The target is the ribosome assembly RNA-binding protein YhbY, from Gammaproteobacteria.

Target sequence: MTQIKLTTEHIKFLKARAHHLDPVLILGDKGVTENFIKEAKNAIAHHELIKIKLAGRDRDERESITDEIVTALNASLIQKIGATIILFKRNHEDPKIIFNFK

Starting nanobody, numbered sequentially along its chain: EVQLVESGGGLVQAGGSLRLFCAASGFTNSVGVMAWLRQAPGKRREWVADILSLGFTDYADSVKDRFTISRDNAKNTVSLQMNSLKPEDTAIYFCARRKPINGGPFGRGEEDYQYWGQGTQVTVSS

All structures and binding effects described here are computed, not measured.

## Position 33 in CDR1

Problem: What does the replacement V33->T do to the nanobody?

Solution: Predicted affinity falls, and the starting sequence remains the working design. Binder V33 rests against target T71, while the threonine candidate has no reliably modelled position. Threonine has nearly the shape of valine but trades a methyl for a hydroxyl, which suggests that this spot prefers a nonpolar surface.

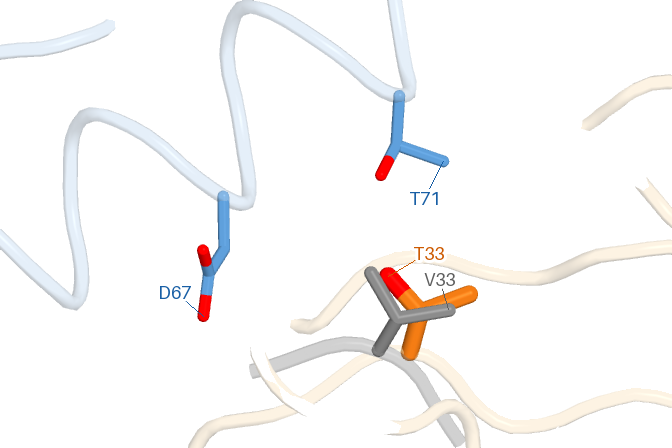
V33->T beside target D67 and T71, with the old side chain gray, the new one orange and target residues blue. These views use one predicted model apiece and draw its polar contacts as dashes; the description keeps to bonds found in a majority of the models.

## Aspartate at 54

Problem: How does the binder respond to L54->D in CDR2?

Solution: Predicted affinity falls sharply, so leucine stays. It lies against V32 and T33 in a target loop, and with aspartate the modelled complex becomes uncertain. Lost packing or the added negative charge could be responsible, since the target's acidic E68 is nearby.

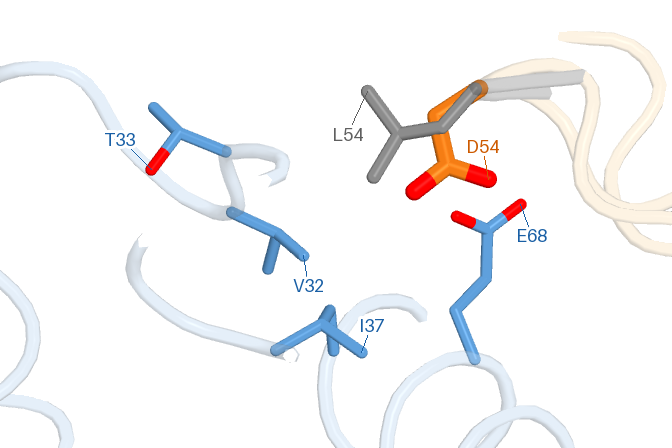
L54->D laid onto the earlier design's pose, with target V32, T33, I37 and E68.

## Positions 102 and 106

Problem: What happens when N102->K and F106->V enter the binder's CDR3 together?

Solution: Predicted affinity rises, and both join the working design. Binder N102 only grazes target L77 and K80, whereas K102 forms a salt bridge with E63 on a target helix. Binder F106 covers target V70, T71 and N74, and the smaller valine keeps just V70. Binder I101 also gains a backbone hydrogen bond to target D67. The charge pair is a plausible contributor, but neither replacement is tested alone.

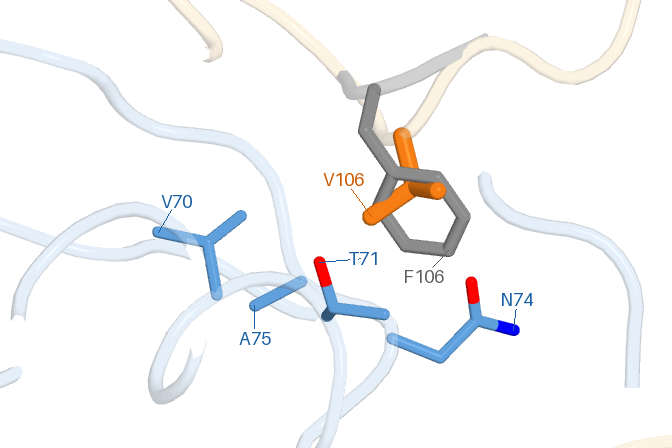
F106->V with target V70, T71, N74 and A75.

## Lysine at 53

Problem: Does S53->K in the binder's CDR2 make a difference?

Solution: Predicted affinity holds about level, and serine is kept. Lysine preserves the backbone hydrogen bond to target E68 but gives up serine's side-chain bond, while binder L54 picks up contact with target T33. These small shifts may offset each other.

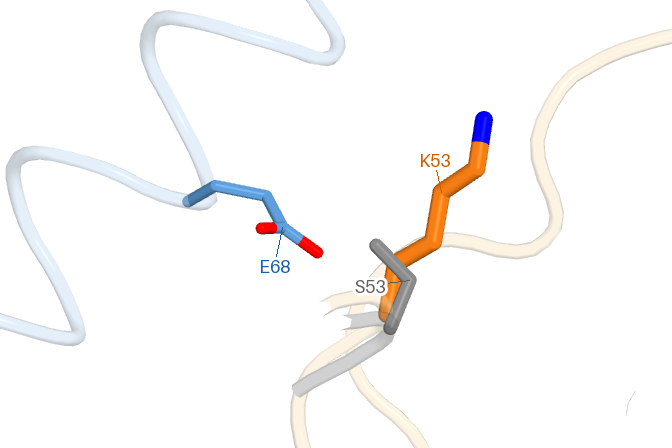
S53->K next to target E68.

## Positions 52 and 105

Problem: How does a candidate with L52->Q in CDR2 and P105->Y in CDR3 fare?

Solution: Its predicted affinity falls, and neither replacement is carried forward. Glutamine keeps leucine's packing against target E68, T71 and A72, and adds hydrogen bonds to the E68 side chain and the backbones of E68 and A72. Tyrosine settles against target S76, which proline only brushes. These added contacts do not explain the decline. Burying a polar amide may cost more than its bonds return, but either replacement could be responsible.

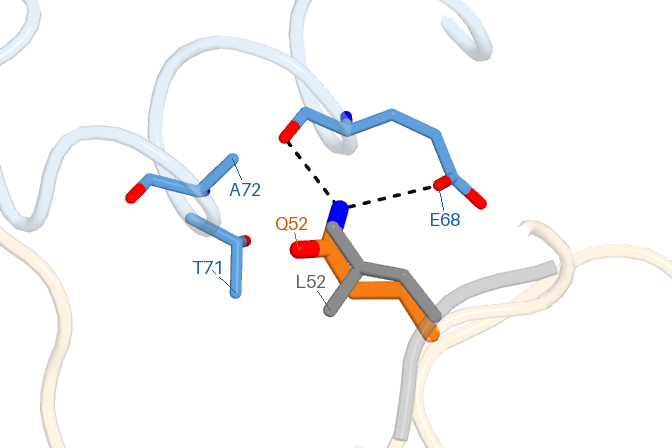
L52->Q with target E68, T71 and A72.

## Leucine at 104

Problem: What follows from G104->L in the binder's CDR3?

Solution: A steep fall in predicted affinity keeps glycine in place. Binder G104 makes a backbone-to-backbone hydrogen bond with L77 on a target strand. Such a bond brings the main chains close together, probably leaving too little room for leucine, although this candidate's structure is too uncertain to confirm that.

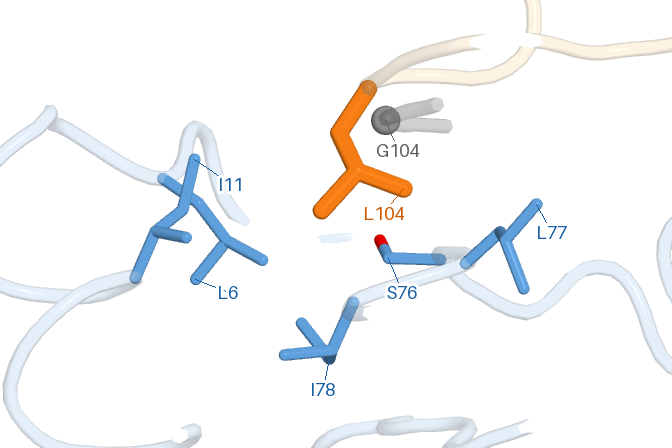
G104->L among target L6, I11, S76, L77 and I78.

## Positions 99 and 105

Problem: What is the combined effect of K99->R and P105->S in the binder's CDR3?

Solution: Predicted affinity hardly moves, and neither is adopted. Arginine, like lysine, only skims target D67. Serine gains a hydrogen bond to target S76, and binder N29 gains one to target S64, but binder I101 loses its packing against target L77. Exposed hydrogen bonds compete with water, so they may add little here.

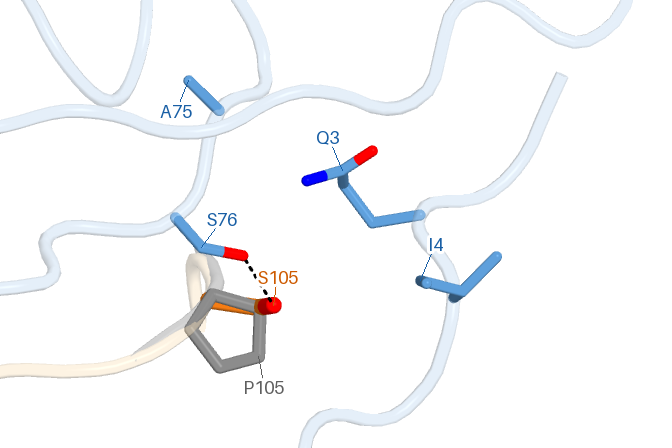
P105->S near target Q3, I4, A75 and S76.

## Alanine at 104

Problem: How does the binder take G104->A, which adds a single methyl group?

Solution: Predicted affinity falls heavily, and glycine stays. The candidate has no dependable placement on the target, so the fate of the backbone bond to target L77 is unknown. Even a methyl may crowd the strand, or the loop may need backbone angles that only glycine adopts easily.

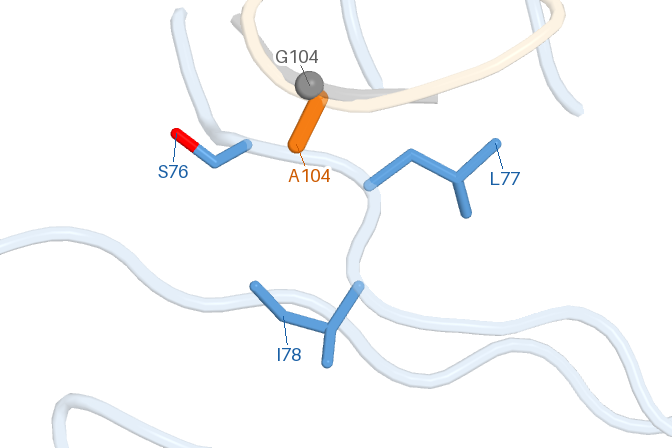
G104->A alongside target S76, L77 and I78.

## Serine at 54

Problem: Where does L54->S in CDR2 leave the binder?

Solution: Predicted affinity is about the same, and the working design retains leucine. Serine still touches target V32, though binder R98 loses its salt bridge to target D67. Since a small polar residue is tolerated, the earlier aspartate result probably owes more to charge than to lost bulk.

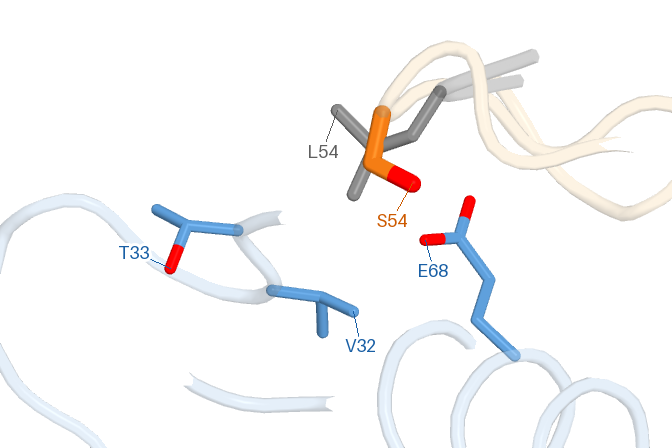
L54->S with target V32, T33 and E68.

## Arginine at 53

Problem: What does S53->R bring to the binder's CDR2?

Solution: There is little change in predicted affinity, so serine remains. Arginine lies along target E68 and forms a salt bridge in place of serine's hydrogen bonds, and binder L54 gains contact with target T33. With serine, lysine and arginine faring alike, these ways of engaging E68 appear roughly interchangeable.

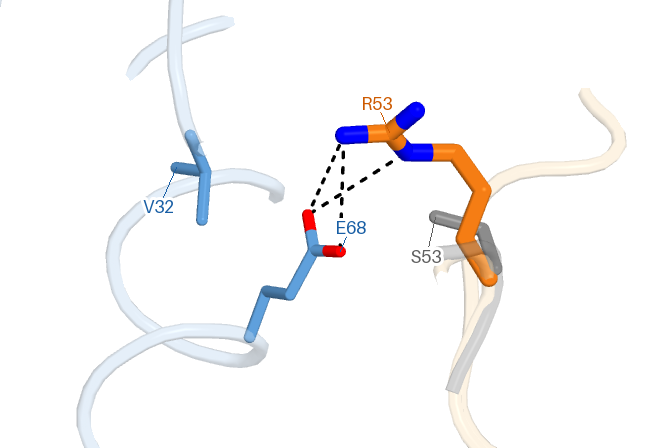
S53->R near target V32 and E68.

## Tyrosine at 56

Problem: What comes of adding a hydroxyl to the binder's CDR2 through F56->Y?

Solution: Predicted affinity rises sharply, and this candidate becomes the working design. Phenylalanine sits against target E34 and I37. Tyrosine keeps I37, exchanges E34 for A72 and hydrogen bonds to target K41. The ring plausibly suits the nonpolar surface between two helices while its hydroxyl reaches a polar partner.

The surrounding interface shifts too, so the new bond may be only part of the reason. Binder N29 and the backbone of binder V31 form hydrogen bonds to target S64, and V31 also meets target I65. Meanwhile, binder L52 loses contact with target T71 and A72, and binder R98 loses its salt bridge to target D67.

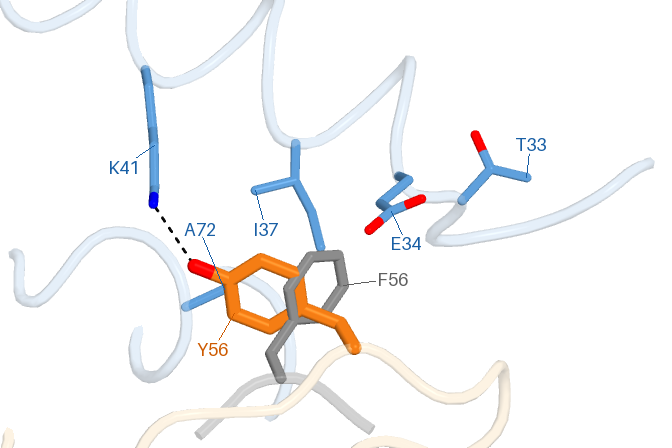
F56->Y among target T33, E34, I37, K41 and A72.

## Threonine at 108

Problem: How does R108->T in CDR3 affect the binder?

Solution: The fall in predicted affinity is large, and arginine is retained. Binder R108 hydrogen bonds to the backbone of target T71, whereas threonine makes no lasting contact with the target, probably because it is too short. The bond between binder N29 and target S64 also disappears.

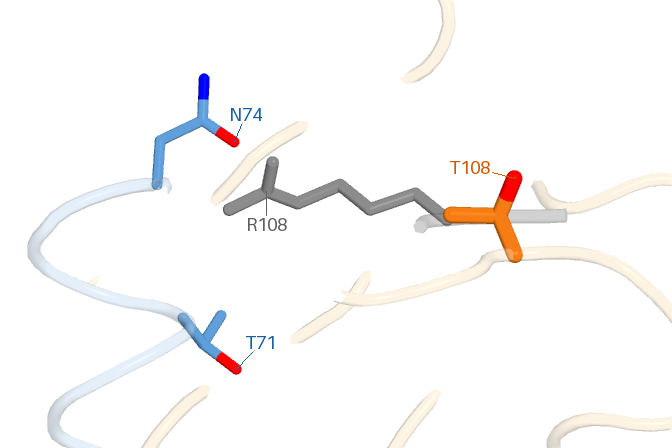
R108->T with target T71 and N74.

## Glutamine at 58

Problem: What happens with D58->Q in the binder's CDR2?

Solution: Predicted affinity rises, and Q58 enters the working design. Aspartate has no consistent partner on the target. Glutamine rests on target A72 and hydrogen bonds to N74 and the backbone of T71. Its extra length and ability to donate hydrogen bonds likely suit this helix end, where backbone carbonyls offer little to a negative side chain.

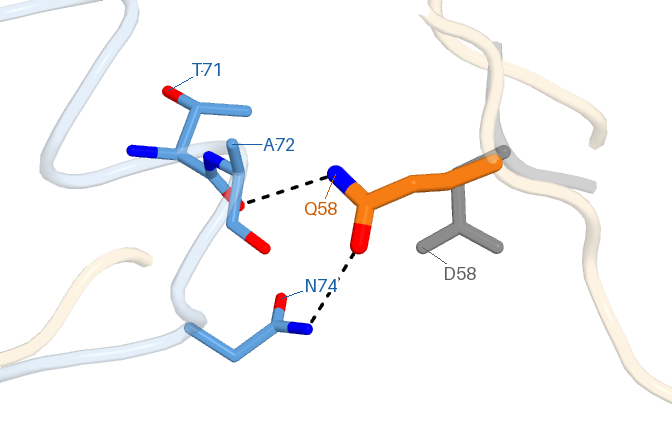
D58->Q beside target T71, A72 and N74.

## Tyrosine at 106

Problem: How does the binder fare with V106->Y in CDR3?

Solution: Predicted affinity falls, so valine stays. In the working design, V106 now touches target T71 and N74 and pairs its backbone with that of A75. Tyrosine keeps the backbone bond, lies against target V70 and T71, and hydrogen bonds to T71. However, binder Q58 loses its bond to target N74, and binder R108 loses its bond to the T71 backbone. The larger ring seems to make its contacts at its neighbors' expense.

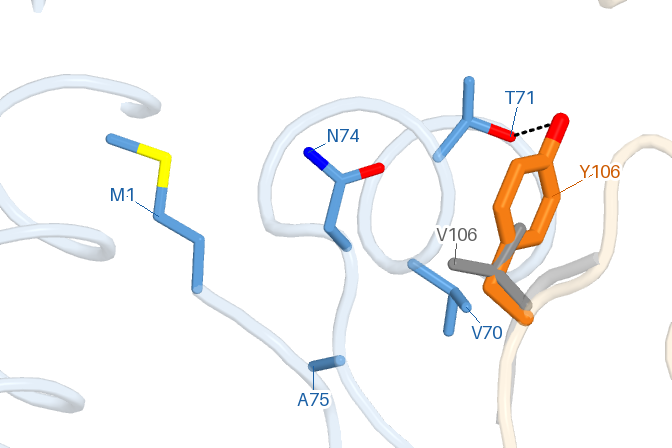
V106->Y among target M1, V70, T71, N74 and A75.

## Asparagine at 101

Problem: What does the polar replacement I101->N do in the binder's CDR3?

Solution: Predicted affinity is essentially unchanged, and isoleucine is kept. Asparagine preserves the backbone hydrogen bond to target D67 and the contact with L77, but loses packing against D67 and V70. Binder R98 regains its salt bridge to target D67 as binder V33 loses touch with that residue. Binder V106 gains contact with target V70 but loses its backbone bond to A75. The rearrangements may roughly cancel.

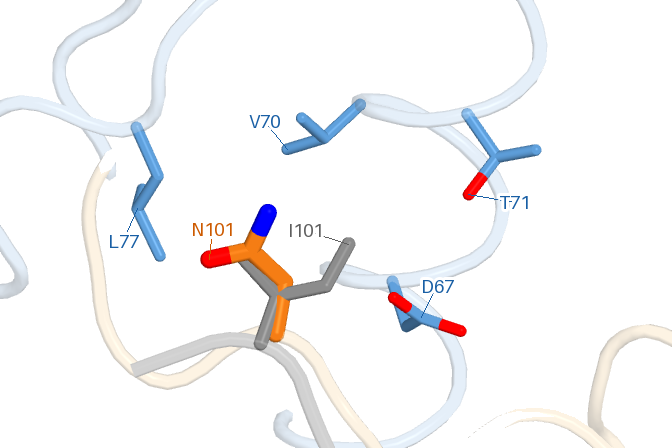
I101->N with target D67, V70, T71 and L77.

## Alanine at 104 in a new setting

Problem: With Y56 and Q58 now in the binder, what does G104->A do?

Solution: Predicted affinity falls, less steeply than before, and glycine remains. This time the complex can be interpreted: alanine touches target S76, but the backbone bond to L77 is gone. Binder V106 loses its backbone bond to target A75 and its packing against T71, and binder V33 loses contact with target D67. This supports the idea that a side chain here disturbs how the loop lies along the strand.

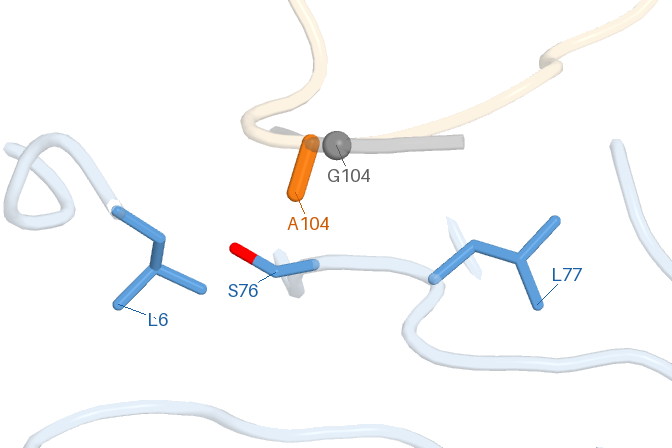
G104->A near target L6, S76 and L77.

## What the predictions favor

The best design overall carries F56->Y, D58->Q, N102->K and F106->V. Its predicted affinity is far above that of the start, and its interface is modelled with confidence.

Final sequence: EVQLVESGGGLVQAGGSLRLFCAASGFTNSVGVMAWLRQAPGKRREWVADILSLGYTQYADSVKDRFTISRDNAKNTVSLQMNSLKPEDTAIYFCARRKPIKGGPVGRGEEDYQYWGQGTQVTVSS

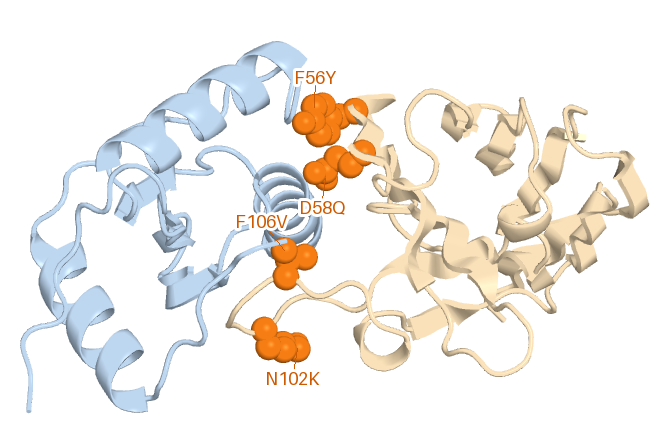
The whole final complex, with the target pale blue, the binder pale orange and side chains that differ from the start as orange spheres.

The predictions favor a binder that covers the target helix from E63 to A72 and follows the adjoining loop and strand. Along the helix, they favor nonpolar V33 against target D67, E68 and T71, and Y56, whose ring spans target I37 and A72 while its hydroxyl reaches K41. At the helix end, long hydrogen bond donors at binder Q58 and R108 engage the target's T71 backbone and N74. Along the strand, glycine at binder 104 allows backbone pairing with target L77. Positive K102, facing target E63, and compact V106 are favored as a pair.

Binder positions 53, 54 and 101 are more forgiving, accepting lysine or arginine, serine, and asparagine respectively. The predictions argue against negative charge at 54, threonine at 33 or 108, a side chain at 104, tyrosine at 106, and the combination of Q52 with Y105. Extra contacts alone do not ensure a rise in predicted affinity, so each needs to be weighed against what the rest of the interface gives up.